Q: The target is a DUF4327 domain-containing protein from Cyanobacteriota: MKQQVVHPMFKLQTKVKSLVDSNILKPTDGIWKMAFLYGDQWKYWKKELKAYDFSMQDPVSELLAVEEWED

The starting nanobody, numbered sequentially along its chain, is: DVQLVESGGGLVQPGGSLRLSCAASGRTSSIYAMGWFRQAPGKEREFIGAIRVSGGTIYYALSEYGRFTISRDNSKNTLYLQMNSLRPEDTAVYYCAAFELVTGPPPRLNEYWGQGTLVTVSS

Predicted structure:
């Protein structure tokens, strides 16, 4: 059986896409808007996003466009 | 509708302190979270931090905001930003924001913004 290791950022990406599909987020919204939606987990995710060179003002669509996450 | 009015901005010397206030009025019972932002001249708007109305959990941006403290007075629907050890690079217009999550088909996130209050840090 193949190793099933899901990159944490892929999990975030999937949740964010669900929010966009339901019209809670728009693709053009700044990533900072996730702070109001993720509650207690935001400190962790914001740190991870910064480590991958996202800024708080980058549009959500740039997060959704990443096809592969390294490391 | 929700109205937000910031106050408390002004001129302060480096090393000084300032407390900003954001008074919320109108249909405030539906507000899910409130937060502070700032925009320095020629720069994009920057998230400082937010507080969740229910439970009061506070979320700061990771950048250099250890000098800033967010709090909220539930009885007055007022959000505060305490700024200490101010530096010239903290000069900006500071904005209060509030967010309402409307549960309905379709769900949506309503945004409310104040007019901003200017903070100038200069000797």
């Amino acid at each position: 059986m193949k190793q099933q290791v899901v990159h944490p950022m892929f999990k975030l990406q999937t949740k964010v896409k669900s929010l966009v599909d339901s019209n809670i987020l728009k693709p053009t919204d700044g990533i900072w808007k996730m702070a109001f939606l993720y509650g207690d987990q935001w400190k962790y995710w914001k740190k991870e996003l910064k480590a991958y060179d996202f800024s708080m003002q980058d549009p959500v669509s740039e997060l959704l466009a990443v096809e592969e996450w390294e490391d | 509708d929700v109205q937000l009015v910031e106050s408390g901005g002004g001129l302060v010397q480096p090393g000084g302190s300032l407390r900003l206030s954001c008074a919320a009025s109108g249909r405030t019972s539906s507000i899910y979270a409130m937060g502070w932002f700032r925009q320095a001249p020629g720069k994009e708007r920057e998230f400082i931090g937010a507080i969740r109305v229910s439970g009061g959990t506070i979320y700061y941006a990771l950048s250099e905001y250890g000098r800033f403290t967010i709090s909220r007075d539930n009885s007055k629907n007022t959000l505060y930003l305490q700024m200490n050890s101010l530096r010239p690079e903290d000069t900006a217009v500071y904005y209060c924001a509030a967010f309402e999550l409307v549960t309905g088909p379709p769900p949506r996130l309503n945004e409310y913004w104040g007019q901003g209050t200017l903070v100038t840090v200069s000797s």

A: All structures and outcomes here are computed, so experiments might show different effects on binding.

Q: The first mutant is Y59I+F99L+L109Y, in the binder's CDR2 and CDR3 loops. What happens?

A: The original residues have no assignable contacts, because the starting design has no reliable placement on the target. Predicted binding is about the same, and the parent, meaning the best design so far, stays. The mutant's placement is also uncertain.

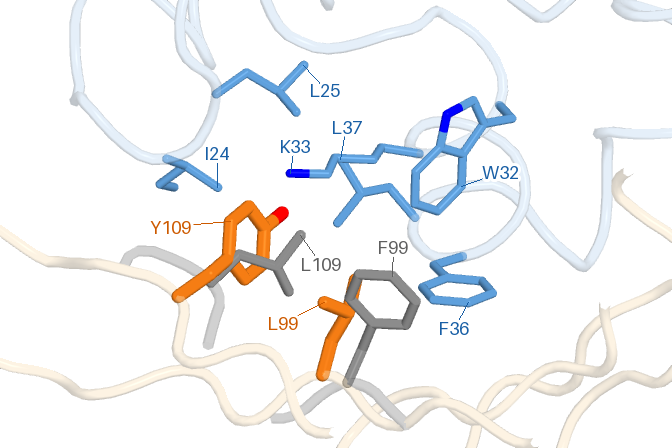
L109Y and F99L are shown near target Trp32, Phe36 and Leu37, with old side chains gray, new ones orange and target residues blue. The close-ups each come from a single predicted structure, whose polar contacts are dashed; only those that persist from model to model count as bonds in the text.

Q: What about T57S+V102T+R108E, in the same loops?

A: The predicted effect is negative. Neither version docks convincingly, so contacts cannot explain it.

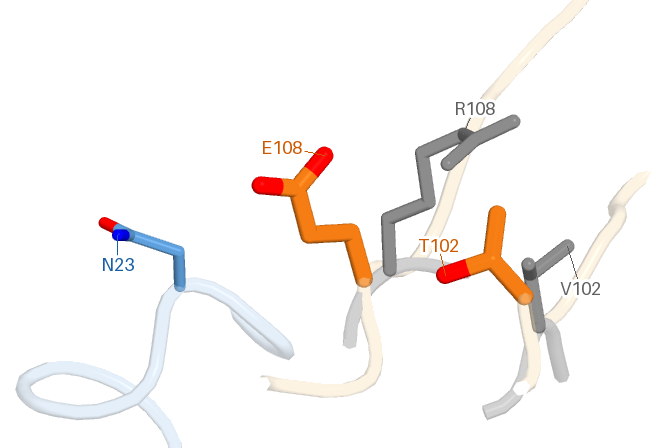
R108E and V102T are shown with target Asn23.

Q: And just T57S+R108E?

A: Computed binding goes down again, so the loss does not require V102T. Without a dependable structure, the charge reversal and the smaller residue at 57 both remain suspects.

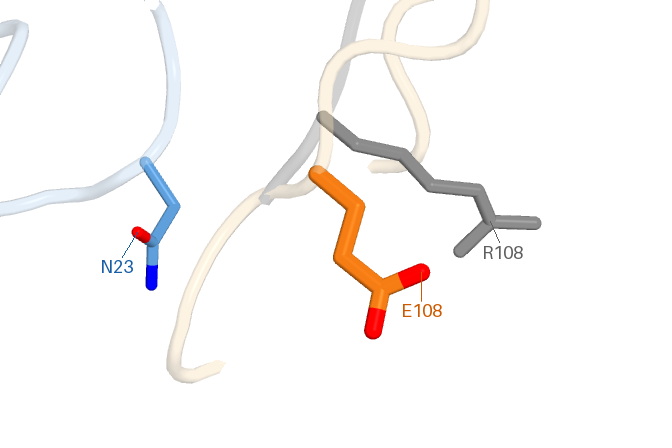
R108E is shown with target Asn23.

Q: G35W puts a large ring in place of a CDR1 glycine with unknown contacts. How does it fare?

A: It is computed to be unfavorable. Crowding is conceivable, but the placement is too uncertain to tell.

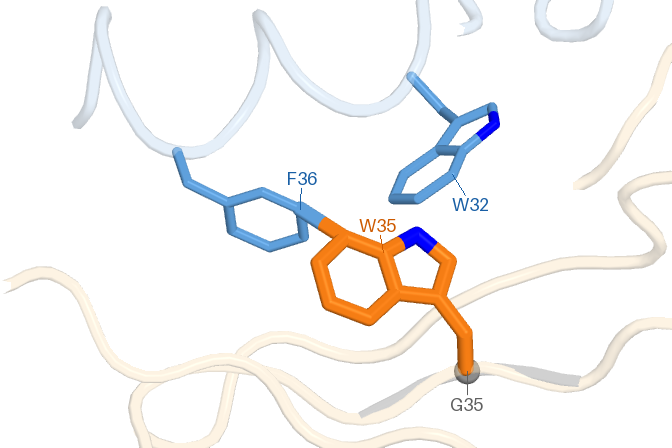
G35W appears with target Trp32 and Phe36, the old binder overlaid on the new pose.

Q: What does Y59R+E111R do, adding positive charge to CDR2 and CDR3?

A: Predicted binding is weaker, still with no trustworthy contacts to interpret.

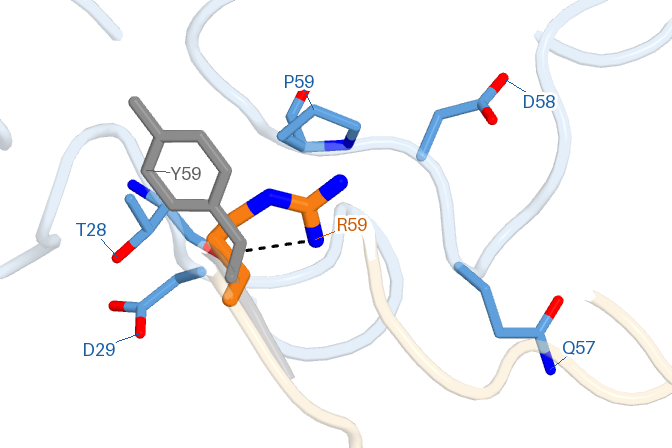
Y59R appears with target Asp29, Gln57 and Asp58, the old binder overlaid on the new pose.

Q: Y32H+F99M changes aromatic residues in CDR1 and CDR3, neither with known partners. What follows?

A: The modelled interface improves, and this mutant becomes the parent. It has a defined placement: binder His32 hydrogen-bonds to the backbone of target Phe36, while binder Met99 lies against the target's helical Trp32, Lys33 and Phe36. Flexible methionine may fit around those rings better than rigid phenylalanine, though neither replacement is tested alone.

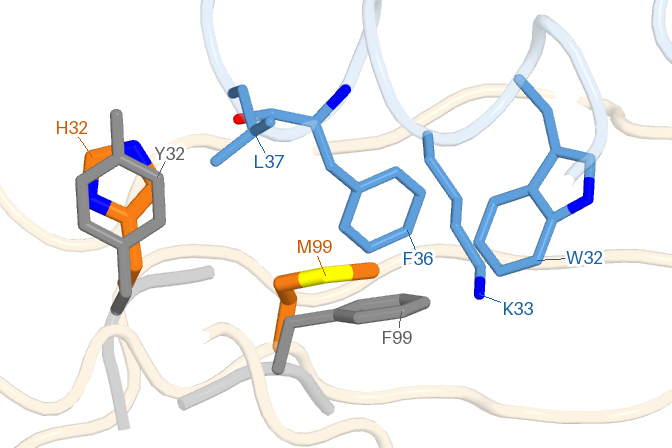
F99M and Y32H are shown with target Trp32, Lys33, Phe36 and Leu37.

Q: Next is A50M+R52M+G55T, in CDR2. What do the old residues touch, and what happens?

A: Binder Ala50 touches target Phe36, binder Arg52 forms a salt bridge with target Asp40, and binder Gly55 has no steady partner. The predicted effect is negative. The placement becomes uncertain; methionine cannot keep the salt bridge, but that need not be the cause.

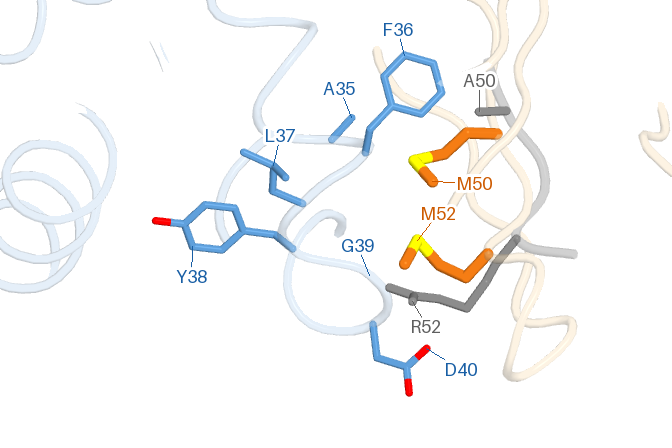
R52M and A50M are shown with target Ala35 through Asp40.

Q: R52T+M99F+V102T removes that bridge too, restores phenylalanine beside the target's rings, and alters binder Val102, which makes no stable contact. The result?

A: Computed binding goes down, and the docking is no longer reliable. Losing either binder Arg52 or Met99 could contribute.

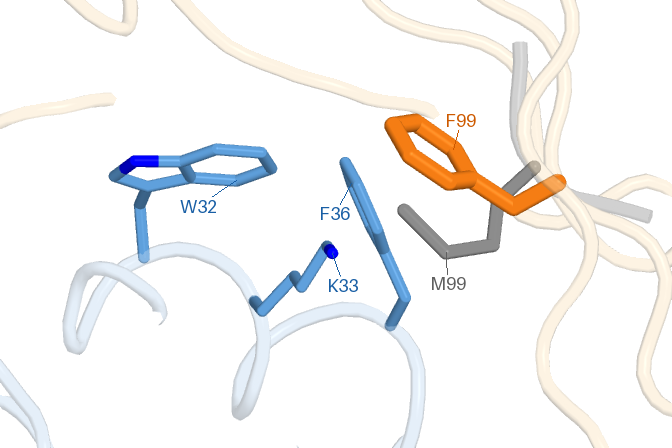
M99F is shown with target Trp32, Lys33 and Phe36.

Q: How about A50G+M99G, where both old side chains meet target Phe36?

A: The modelled interface deteriorates. Binder Gly50 has no lasting contact, and Gly99 only grazes target Phe36. Elsewhere, binder Phe47, Tyr60 and Leu62 lose contacts with target Phe36, Trp42 and Met56, respectively. Stripping away nonpolar surface probably loosens the wider fit.

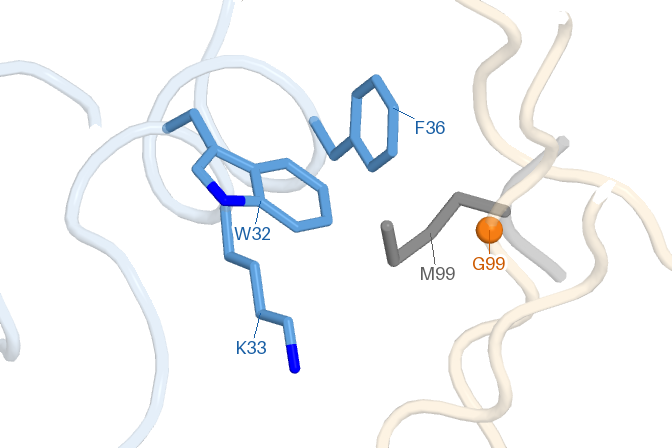
M99G is shown with target Trp32, Lys33 and Phe36.

Q: And M99F+V102T, which changes the contact with the target's rings but keeps binder Arg52?

A: Predicted binding is weaker, with no clear placement even though the arginine remains. Since binder Val102 has no steady partner, losing Met99 is the likelier cause, although V102T is not excluded.

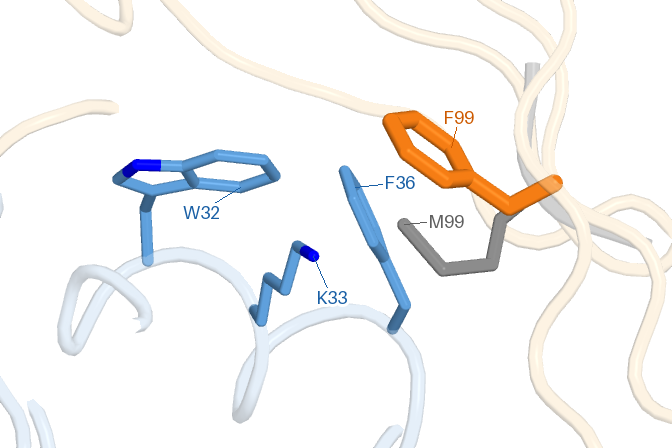
Target Trp32, Lys33 and Phe36 are drawn with M99F.

Q: What happens with R52M+G55T+Y59V?

A: In the parent, Arg52 pairs with target Asp40 and Gly55 has no regular contact. Binder Tyr59 rests against target Ala35, Phe36 and Gly39, hydrogen-bonding to the Ala35 backbone. Predicted binding is much stronger, and all three replacements join the parent.

Binder Met52 now meets target Phe36 and Gly39, Thr55 hydrogen-bonds to target Asp40, and Val59 sits against target Ala35, Gly39 and Trp42. Binder His32 gains a hydrogen bond to the target's Leu37 backbone, while binder Thr57 and Leu62 gain contacts with target Asp40 and Ser55, respectively. Threonine's hydroxyl may compensate for the salt bridge, and compact valine may let the helix settle closer.

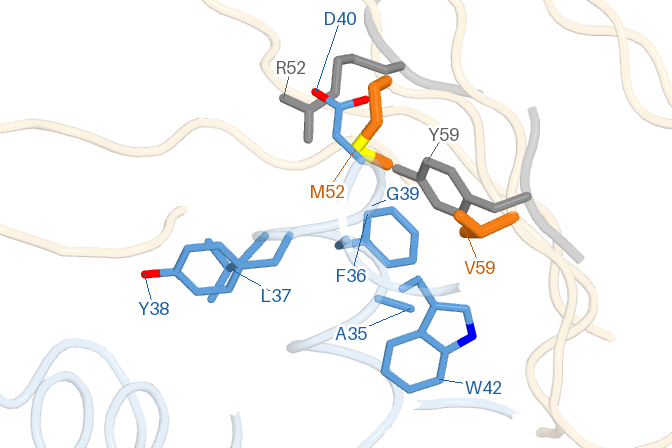
Y59V and R52M are shown with target Ala35 through Asp40 and Trp42.

Q: Binder Ala50 still touches target Phe36. What does A50M alone do now?

A: Computed binding goes up, and the replacement is carried forward. Binder Met50 reaches target Ala35 as well as Phe36, plausibly filling nonpolar space. A backbone hydrogen bond to target Gln57 passes from binder Arg45 to Phe47, while binder Phe47 and Met52 lose touch with target Ala35 and Phe36, respectively.

This mutant differs from the unfavorable A50M+R52M+G55T mutant only by Y59V, so valine matters in this setting. Perhaps tyrosine is too bulky alongside the other new side chains.

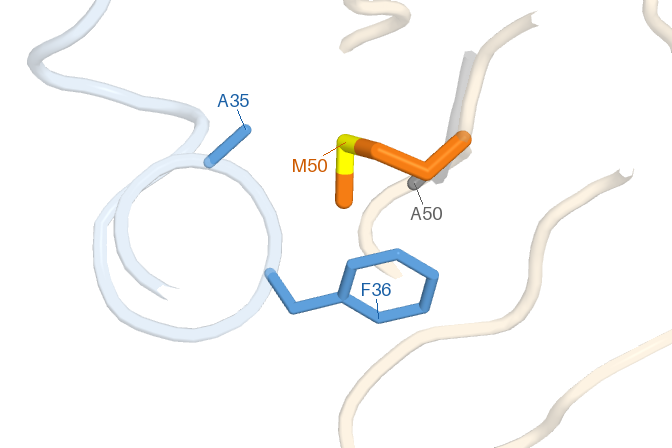
A50M is shown with target Ala35 and Phe36.

Q: Binder Met99 contacts target Trp32, Lys33 and Phe36. What about M99E?

A: The predicted effect is strongly negative, and the defined placement is lost. Glutamate could in principle pair with the lysine, but burying a charge against the aromatic rings probably costs more.

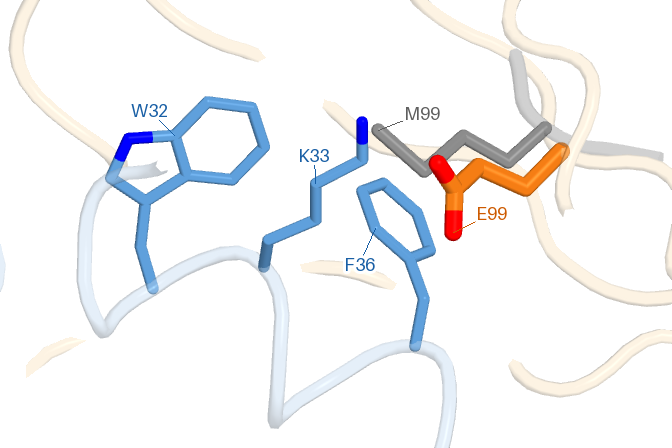
M99E is shown with target Trp32, Lys33 and Phe36.

Q: M34V+M99D+L101F changes that methionine along with binder Met34, which brushes target Phe36, and binder Leu101, which contacts target Leu37. How does it compare?

A: The modelled interface deteriorates sharply, leaving no reliable contacts. Aspartate at 99 may pose the same problem as glutamate, though the other replacements could share the blame.

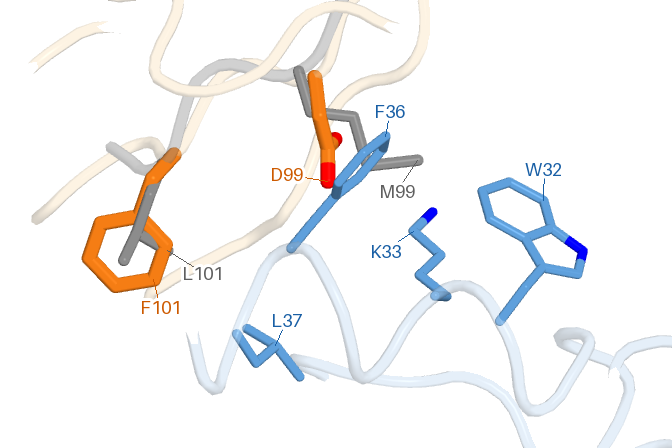
M99D and L101F are shown with target Trp32, Lys33, Phe36 and Leu37.

Q: Binder Ala33, in CDR1, lies against target Phe36. What does A33W do?

A: It is computed to be highly unfavorable, and the docking becomes uncertain. Alanine probably occupies a space too tight for tryptophan.

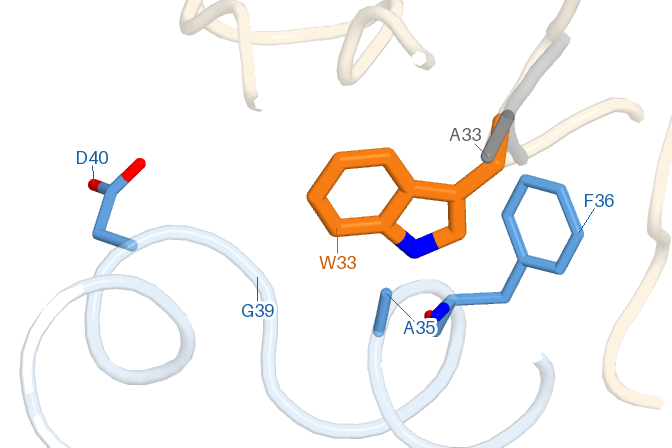
A33W is shown with target Ala35, Phe36, Gly39 and Asp40.

Q: And A33W+M34L+T57S, which also alters binder Met34 near target Phe36, and binder Thr57, hydrogen-bonded to target Asp40?

A: Predicted binding is far weaker than the parent's, again without a settled placement. A33W alone suffices for a large loss, and the milder replacements do not rescue it.

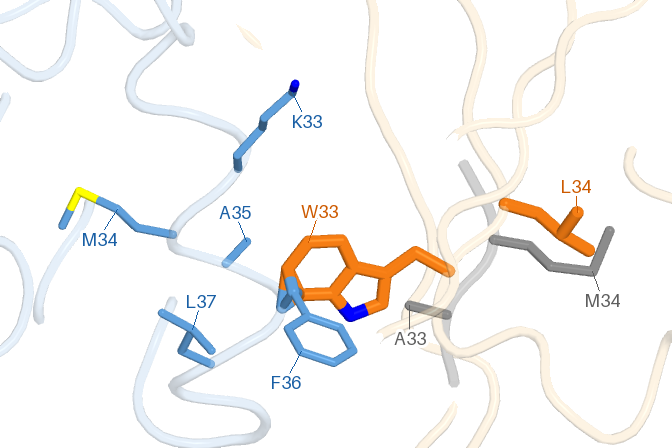
A33W and M34L are shown with target Lys33 through Leu37.

Q: Which design is best overall?

A: The one carrying Y32H+A50M+R52M+G55T+Y59V+F99M, with a confidently modelled interface and far stronger predicted binding than the start: DVQLVESGGGLVQPGGSLRLSCAASGRTSSIHAMGWFRQAPGKEREFIGMIMVSTGTIVYALSEYGRFTISRDNSKNTLYLQMNSLRPEDTAVYYCAAMELVTGPPPRLNEYWGQGTLVTVSS

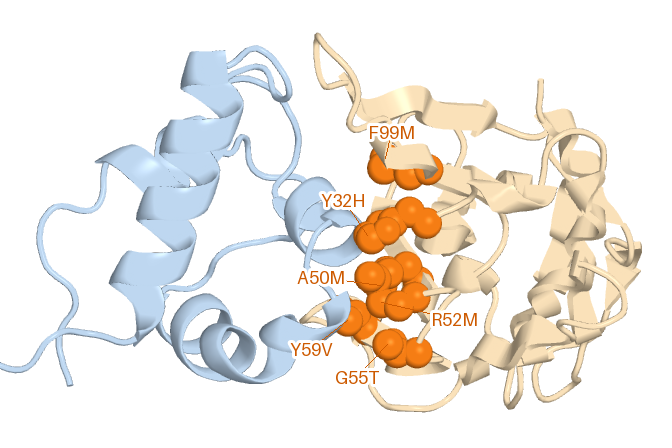
The final complex shows the target in pale blue, the binder in pale orange, and side chains changed from the start as orange spheres.

Q: What does this target want from a binder?

A: The predictions favor nonpolar cover for target Trp32 and Phe36: flexible methionines at binder positions 50 and 99, a small alanine at 33, and the framework aromatics Phe37, Phe47 and Trp113. Nearby, they favor compact Val59 and nonpolar Met52 on the binder against target Gly39.

Polar partners complete the modelled site. Binder His32 bonds to the target backbone, Thr55 and Thr57 hydrogen-bond to target Asp40, and binder Glu111 pairs with target Lys33, though none of these is tested alone.

The predictions disfavor an acidic residue at binder position 99, tryptophan at 33, glycines at both 50 and 99, and keeping Tyr59 alongside Met50, Met52 and Thr55.